# Nanobody design against a RidA family protein

The target is a RidA family protein from Pseudomonadota. Its binding site runs from a helical stretch through a loop and into a strand.

Target sequence: MYTAQIPIDENGDVVAGGIEAQTRQTLDNLKHTLECANVGMDSVLQVMIYVTDRDYLKTVNQVYAEYFEAPYPNRAALVIAGLAREEMLVELVVYAAVP

Starting nanobody: QVQLVESGGGLVQAGGSLRLSCAVSGRNFSALDMGWFRQAPGKEREFVAGIGAIDGRTYVADSAKGRFTISRDNAKNSVYLQMDSLKPEDTALYYCAAVYFLEFEYISRKDEYDYWGQGTQVTVSS

This is the structural model for those sequences.
């Protein structure tokens, strides 16, 4: 299973509150997507983390630590010039094992 | 919120041994990359040893290589620095530091660490 997760609410709007709120919403969206596939966060094999500013990585990592337990998925974090929507500060591309 | 409390410092004669402990409270200790740093009077804080969260790799500064060993116990939420063959130049305030998911090549970079303890004094007499 391959999924891209972005910091949107149920109305499709990018959430307010900066990088902490956007990271939390993105991970909540991931959790929901995995639940719909009848798996949990422990099914995640790889996470690619895209942020628009290097200074965001510390907050992203702190929030990320709330959602995962060892053994951790493989991960990479990249600083990019921008995302598809100007308001987006973070995006996750995730690979998960599903039956 | 991550909090770090160092212990185990004290006065020891040259050639002796000391074991420092860092008790870590807060969320998800197993995700923290950990480092030991030290600061002697009039000097800048310098890296001593670090241990990675994901794979447990260790890196020890050249000044301590072969004498100091870093380890962690995830069940006790603790990090240790075993210091053997101590020298007067090891006299310093020793700090424990932590950060979530640091790339290991940056383990020795003090500016990469988010959480710091208050330090424990190590004094090595000649």
């Amino acid at each position: 299973m391959y999924t891209a997760q972005i910091p949107i609410d149920e109305n499709g709007d990018v959430v307010a509150g900066g990088i902490e709120a956007q990271t939390r919403q993105t991970l909540d969206n991931l959790k929901h997507t995995l639940e719909c596939a009848n798996v949990g966060m422990d099914s995640v094999l790889q996470v690619m983390i895209y942020v628009t500013d290097r200074d965001y990585l510390k907050t992203v990592n702190q929030v990320y630590a709330e959602y995962f337990e060892a053994p951790y998925p493989n991960r990479a974090a990249l600083v990019i010039a921008g995302l598809a929507r100007e308001e987006m500060l973070v995006e996750l591309v995730v690979y998960a094992a599903v039956p | 919120q991550v909090q770090l409390v160092e212990s185990g410092g004290g006065l020891v004669q040259a050639g002796g041994s000391l074991r420092l402990s860092c008790a870590v409270s807060g969320r998800n200790f197993s995700a923290l990359d950990m480092g030991w740093f030290r600061q002697a009077p009039g000097k800048e804080r310098e890296f001593v040893a670090g241990i990675g969260a994901i794979d447990g790799r260790t890196y020890v500064a050249d000044s301590a290589k072969g004498r100091f060993t870093i380890s962690r116990d995830n069940a006790k939420n603790s990090v240790y620095l075993q210091m053997d063959s101590l020298k007067p130049e090891d006299t310093a305030l020793y700090y424990c530091a932590a950060v979530y998911f640091l790339e290991f090549e940056y383990i020795s970079r003090k500016d990469e660490y988010d959480y710091w303890g208050q330090g424990t004094q190590v004094t090595v007499s000649s």

All structures and binding effects described here are computed from modelled interfaces, and none is measured. Residues are numbered sequentially along each chain, not by an antibody scheme. Each round edits the parent sequence, the best design up to that point.

## Round 1. Position 99

Valine 99, a CDR3 residue with no lasting target contact, is changed to glutamate. According to the structural model, the edit increases binding, and the variant becomes the parent sequence.

Glu99 packs against target Lys58, whose positive charge plausibly favors an acidic neighbor. Elsewhere, binder Asn28 trades some hydrogen bonds for packing on target Ala65, binder Ile54 reaches target Arg75, and binder Arg27 loosens from target Glu66.

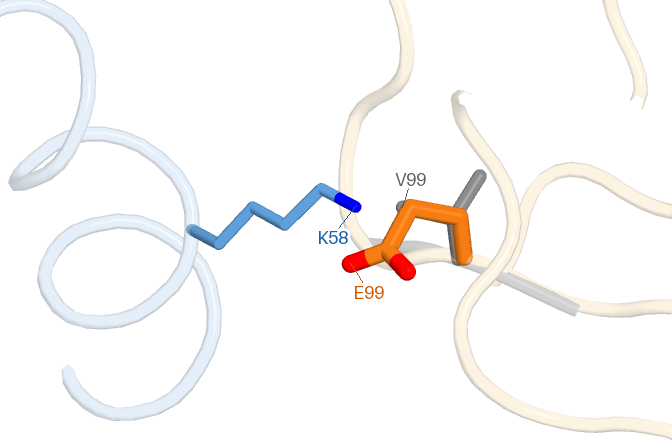
Valine 99 to glutamate beside Lys58, with the old side chain gray, the new one orange and target residues blue. These views use one predicted model apiece and draw its polar contacts as dashes; the description keeps to bonds found in a majority of the models.

## Round 2. Positions 27, 28, 100 and 101

The edits are arginine 27 to lysine and asparagine 28 to serine in CDR1, with tyrosine 100 to tryptophan and phenylalanine 101 to aspartate in CDR3. Arg27 grazes target Glu66, Asn28 hydrogen-bonds to the target's Ala65 backbone, and Tyr100 packs on target Asn61, Gln62 and Ala65. Phe101 lies against target Asn61, Tyr64, Ala65, Tyr72 and Arg75.

This set is predicted to underperform the parent sequence by a wide margin. No reliable binding geometry emerges. Replacing a well-packed ring with a small charged group is a likely cause, though it is not tested alone.

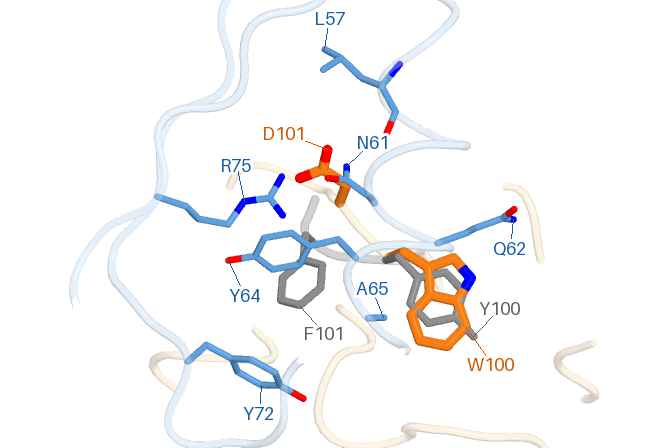
Phenylalanine 101 to aspartate and tyrosine 100 to tryptophan, laid onto the earlier pose near target Asn61, Tyr64 and Tyr72.

## Round 3. Position 102

Leucine 102, in CDR3 and without a regular target partner, becomes glycine. In this binder, the edit reduces predicted binding.

The model cannot place the variant with confidence, and contacts do not explain the loss. Glycine may make the loop too flexible to hold neighboring Phe101 in position.

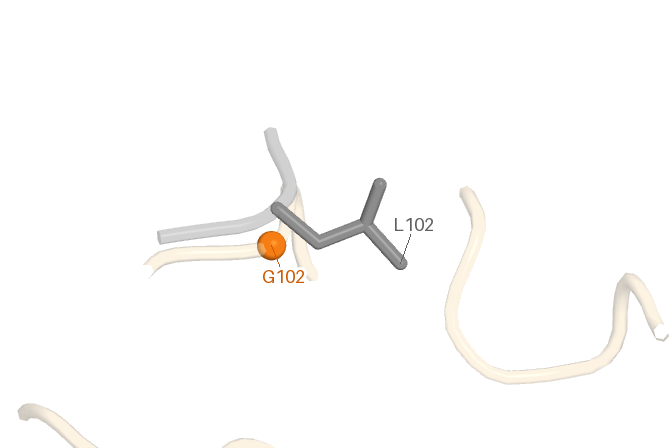
Leucine 102 to glycine, with no target residue close enough to draw.

## Round 4. Positions 54, 99 and 114

The edits are isoleucine 54 to serine in CDR2, glutamate 99 to tyrosine and aspartate 114 to glutamate. Ile54 packs on target Arg75, while both acids touch target Lys58, Asp114 through a salt bridge. Owing to these edits, the modelled complex weakens.

Its arrangement is uncertain. Removing one acid near the lysine and lengthening the other could disturb the charge pairing, and serine offers less packing surface than isoleucine.

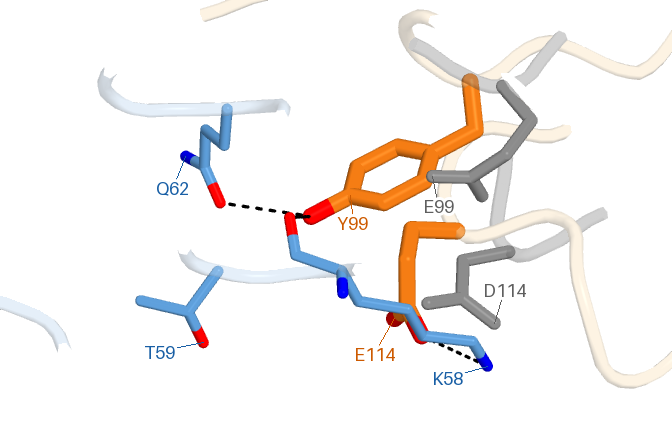
Glutamate 99 to tyrosine and aspartate 114 to glutamate near target Lys58, Thr59 and Gln62.

## Round 5. Positions 30, 31 and 100

The edits are serine 30 to valine, alanine 31 to arginine and tyrosine 100 to tryptophan. Both CDR1 residues hydrogen-bond to target Tyr72, Ala31 through its backbone, and Tyr100 rests on the helix. This form of the binder is expected to grip the target far less tightly.

No dependable pose is found. Valine lacks serine's hydroxyl, and the two larger side chains may crowd the interface.

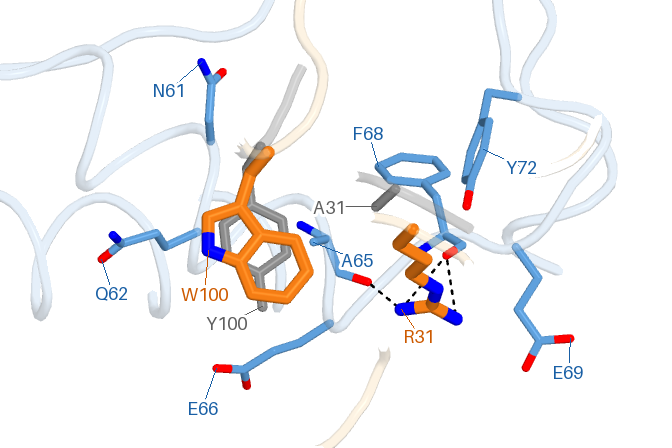
Tyrosine 100 to tryptophan and alanine 31 to arginine near target Asn61, Ala65 and Tyr72.

## Round 6. Positions 30, 100, 112 and 115

The edits are serine 30 to lysine, tyrosine 100 to phenylalanine, glutamate 112 to serine and tyrosine 115 to aspartate. The old residues hydrogen-bond to target Tyr72, Asn61, Lys58 and Gln62 respectively, with Tyr100 and Glu112 using their backbones. The variant is dropped, as its predicted binding is much worse.

Its placement is unresolved. Altering several contacts and charges together may be too disruptive, and the conservative phenylalanine cannot be judged separately.

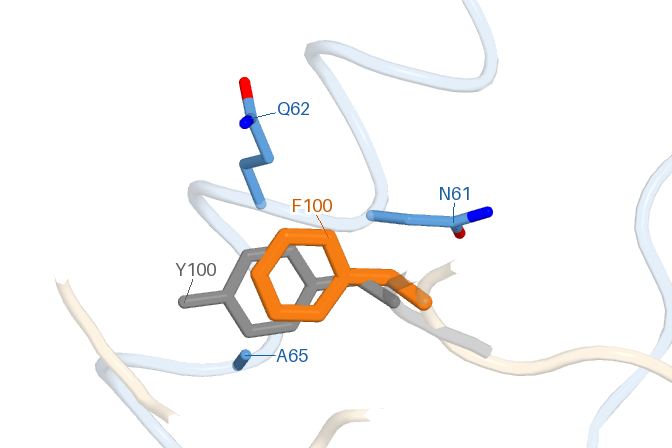
Tyrosine 100 to phenylalanine beside target Asn61, Gln62 and Ala65.

## Round 7. Positions 27, 100 and 113

The edits are arginine 27 to isoleucine, tyrosine 100 to glutamate and tyrosine 113 to aspartate. Tyr100 packs on the helix, whereas Arg27 and Tyr113 only brush target Glu66 and Lys58 respectively. According to the structural model, the edits sharply decrease binding.

The pose is unreliable. One possible cost is placing glutamate's charge against the uncharged patch around target Ala65.

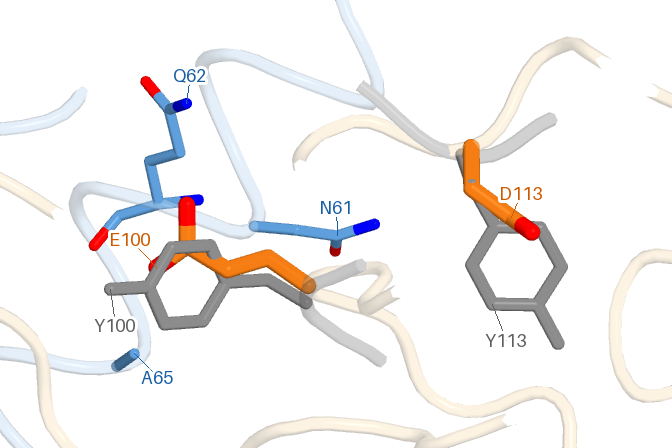
Tyrosine 100 to glutamate and tyrosine 113 to aspartate, laid onto the earlier pose with target Asn61, Gln62 and Ala65.

## Round 8. Position 100

Tyrosine 100, which covers target Asn61, Gln62 and Ala65, is changed to histidine. In the prediction, this variant underperforms the parent sequence.

His100 keeps the backbone hydrogen bond to Asn61 and packs on Asn61 and Gln62, but both it and binder Asn28 lose their packing on Ala65. New links from Asn28 to target Tyr72 and from binder Glu112 to target Arg54 apparently do not compensate. Nonpolar cover over Ala65 therefore seems to matter.

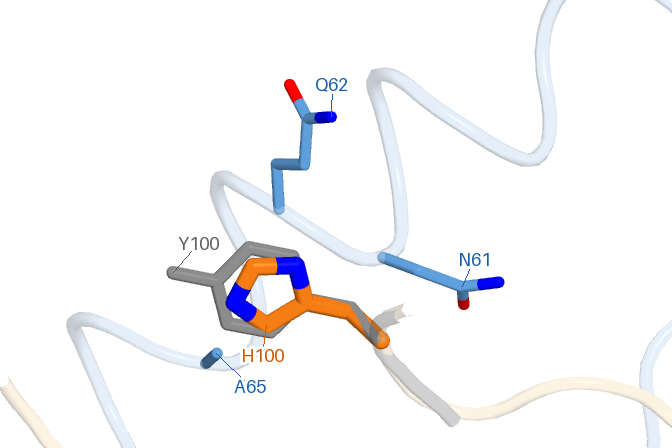
Tyrosine 100 to histidine beside target Asn61, Gln62 and Ala65.

## Round 9. Positions 28, 30, 111 and 112

The edits are asparagine 28 to isoleucine, serine 30 to glycine, aspartate 111 to glutamate and glutamate 112 to arginine. Asn28 and Ser30 hydrogen-bond to target Ala65 and Tyr72 respectively. Asp111 skims target Lys58, to which the Glu112 backbone bonds. In this binder, the combination reduces computed binding.

Ile28 packs on target Ala65 and Glu66, but Gly30 scarcely reaches Tyr72. Glu111 remains marginal, and binder Glu99 leaves Lys58. Arg112 sits close to target Arg54, so charge repulsion probably contributes.

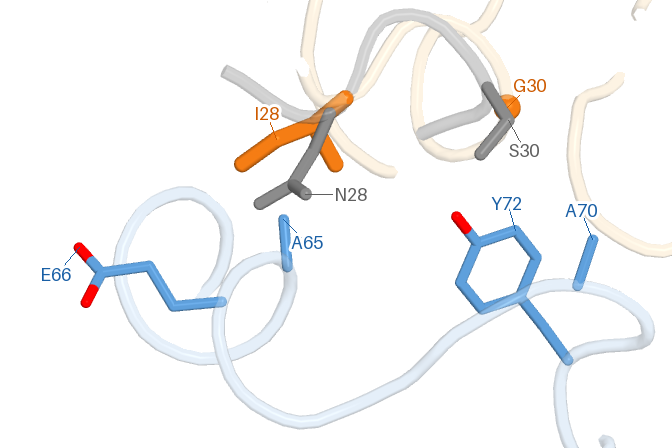
Asparagine 28 to isoleucine and serine 30 to glycine near target Ala65, Glu66, Ala70 and Tyr72.

## Round 10. Positions 54, 101, 112 and 114

The edits are isoleucine 54 to threonine, phenylalanine 101 to asparagine, glutamate 112 to tyrosine and aspartate 114 to tyrosine. Ile54 and Phe101 both pack on target Arg75, the latter also on Tyr64 and Tyr72, while the acids engage target Lys58. Owing to these edits, the predicted complex weakens greatly.

No convincing pose results. The variant gives up both the central ring and the acid that pairs with Lys58, and either loss could be responsible.

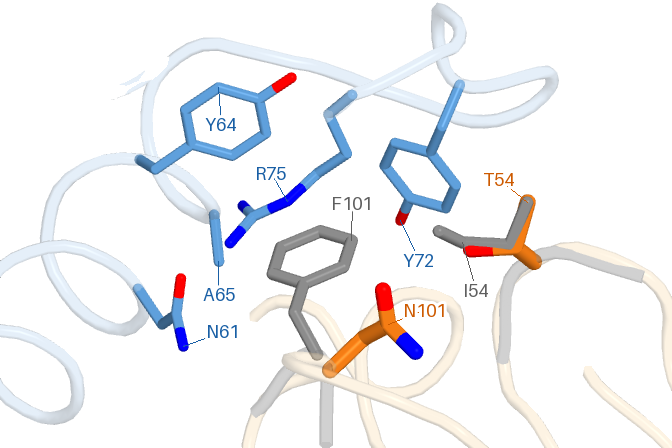
Phenylalanine 101 to asparagine and isoleucine 54 to threonine, laid onto the earlier pose near target Tyr64, Tyr72 and Arg75.

## Round 11. Positions 28, 30 and 100

The edits are asparagine 28 to leucine, serine 30 to glutamine and tyrosine 100 to leucine. The old residues hydrogen-bond to and pack on target Ala65, Tyr72 and Asn61 respectively. This form is predicted to grip the target more tightly and becomes the parent sequence.

Leu100 retains the backbone bond to Asn61 and packs on target Gln62 and Ala65, preserving the cover that histidine loses. Gln30 packs on target Ala70 and Tyr72, while Leu28 makes only light contact. Binder Arg27 now bonds to the Ala65 backbone, and binder Ala31 exchanges its bond to Tyr72 for packing. Binder Glu99 and Tyr115 lose their contacts. Better packing may explain the gain, but no single edit can be credited.

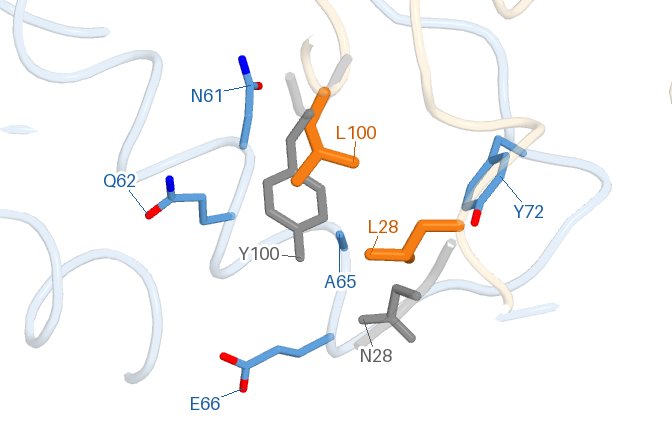
Tyrosine 100 to leucine and asparagine 28 to leucine near target Gln62, Ala65 and Tyr72.

## Round 12. Positions 27, 101, 106 and 114

The edits are arginine 27 to lysine, phenylalanine 101 to asparagine, tyrosine 106 to glutamate and aspartate 114 to glutamine. Arg27 bonds to the backbone of target Ala65 and Phe68, and Phe101 occupies its aromatic patch. Tyr106 bonds to and packs on target Arg54, and Asp114 pairs with target Lys58. The variant is set aside, with far poorer predicted binding.

The model finds no secure placement. As in round 10, the loss of both Phe101 and Asp114 is a plausible reason.

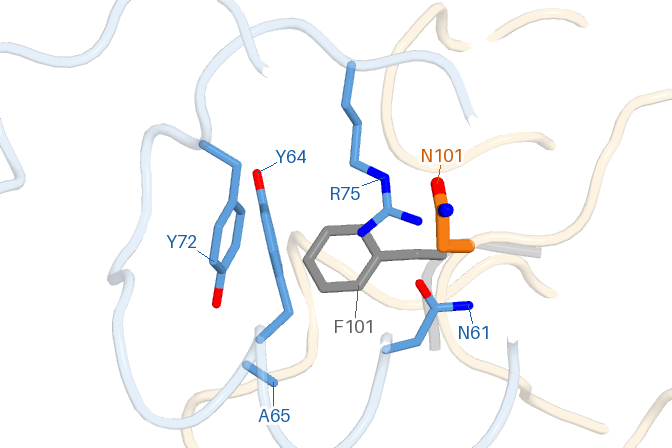
Phenylalanine 101 to asparagine, laid onto the earlier pose among target Asn61, Tyr64, Ala65, Tyr72 and Arg75.

## Round 13. Position 53

Alanine 53, a CDR2 residue with no consistent target contact, becomes serine. According to the structural model, binding is essentially unaffected, and the parent sequence stands.

Ser53 also makes no stable contact, so its hydroxyl presumably finds no partner on the target.

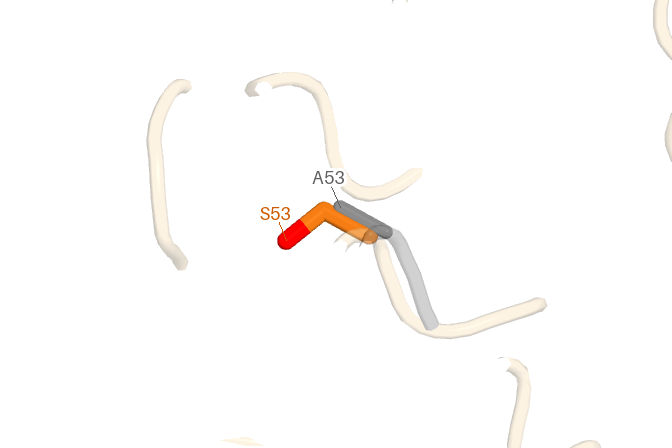
Alanine 53 to serine, with no target residue near enough to show.

## Round 14. Position 115

Tyrosine 115, which no longer bonds to target Gln62, becomes arginine. The variant roughly matches the parent sequence in predicted binding and is not adopted.

Arg115 does not engage the target either, which probably explains why the added charge is tolerated.

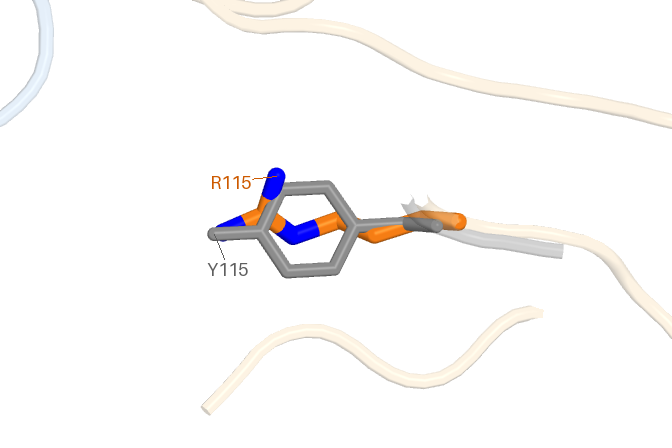
Tyrosine 115 to arginine, with no target residue within drawing range.

## Round 15. Positions 32, 33, 53 and 103

The edits are leucine 32 to phenylalanine, aspartate 33 to threonine, alanine 53 to serine and glutamate 103 to aspartate. Only Glu103 touches the target, faintly, at Ala77. In this binder, the edits boost predicted binding, and all are carried forward.

Asp103 lightly touches target Leu57 and Ala77, while the others still lack steady contacts. The contacts do not account for the gain, which may reflect better-supported loops. Ser53 alone makes little difference in round 13.

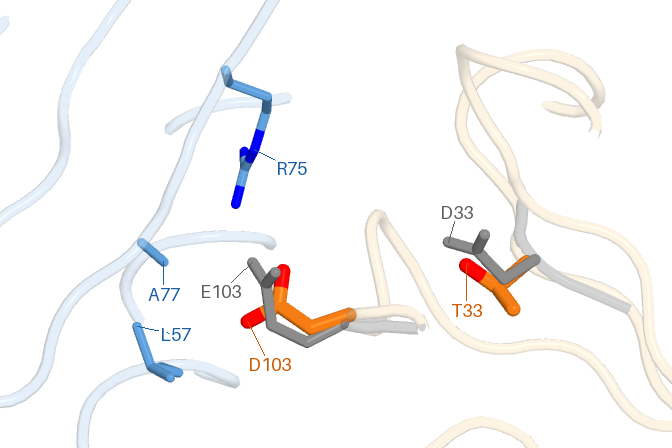
Glutamate 103 to aspartate and aspartate 33 to threonine, with target Leu57, Arg75 and Ala77.

## Round 16. Positions 27, 28 and 112

The edits are arginine 27 to lysine, leucine 28 to lysine and glutamate 112 to phenylalanine. Arg27 bonds to the target's Ala65 backbone, and Leu28 grazes target Ala65 and Tyr72. Glu112 forms a salt bridge with target Arg54 and a backbone bond to target Lys58. Owing to these edits, the modelled complex weakens.

Lys27 disengages, although Lys28 takes over the backbone bonding and forms a salt bridge with target Glu69. Phe112 merely packs on Arg54, suggesting that the lost interactions outweigh the new ones.

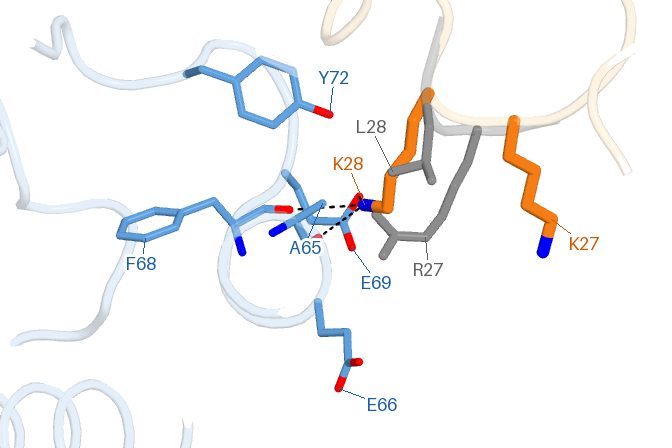
Leucine 28 to lysine and arginine 27 to lysine near target Ala65, Phe68 and Glu69.

## The final design

The best design comes from round 15 and also carries the edits of rounds 1 and 11. It is predicted to bind far better than the starting nanobody, with a confidently modelled interface.

Final sequence: QVQLVESGGGLVQAGGSLRLSCAVSGRLFQAFTMGWFRQAPGKEREFVAGIGSIDGRTYVADSAKGRFTISRDNAKNSVYLQMDSLKPEDTALYYCAAELFLDFEYISRKDEYDYWGQGTQVTVSS

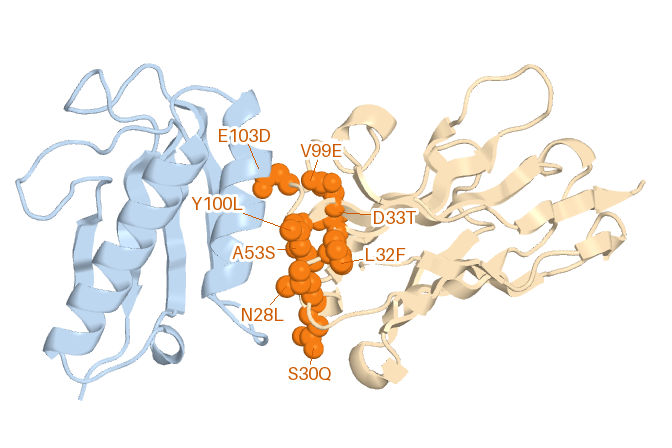
The final complex, with the target pale blue, the binder pale orange and side chains that differ from the start as orange spheres.

## What the target wants from a binder

The predictions favor an aromatic ring at binder position 101, against target Tyr64, Tyr72 and Arg75. They also favor a nonpolar side chain such as leucine at 100, covering target Ala65 while the backbone bonds to Asn61. Binder Gln30, Ala31 and Ile54 add packing around Tyr72, and Arg27 hydrogen-bonds to the Ala65 backbone.

The basic end of the target helix suits acids, with binder Glu112 facing Arg54 and Asp114 facing Lys58, supported by Tyr106 on Arg54. Glutamate is also favored over valine at 99, although its contact does not persist.

The predictions argue against histidine at 100 and glycine at 102, each tested alone. Less certainly, because the evidence comes from combined edits, they disfavor small polar residues at 101, tryptophan or glutamate at 100, a positive charge at 112 and loss of the acid at 114.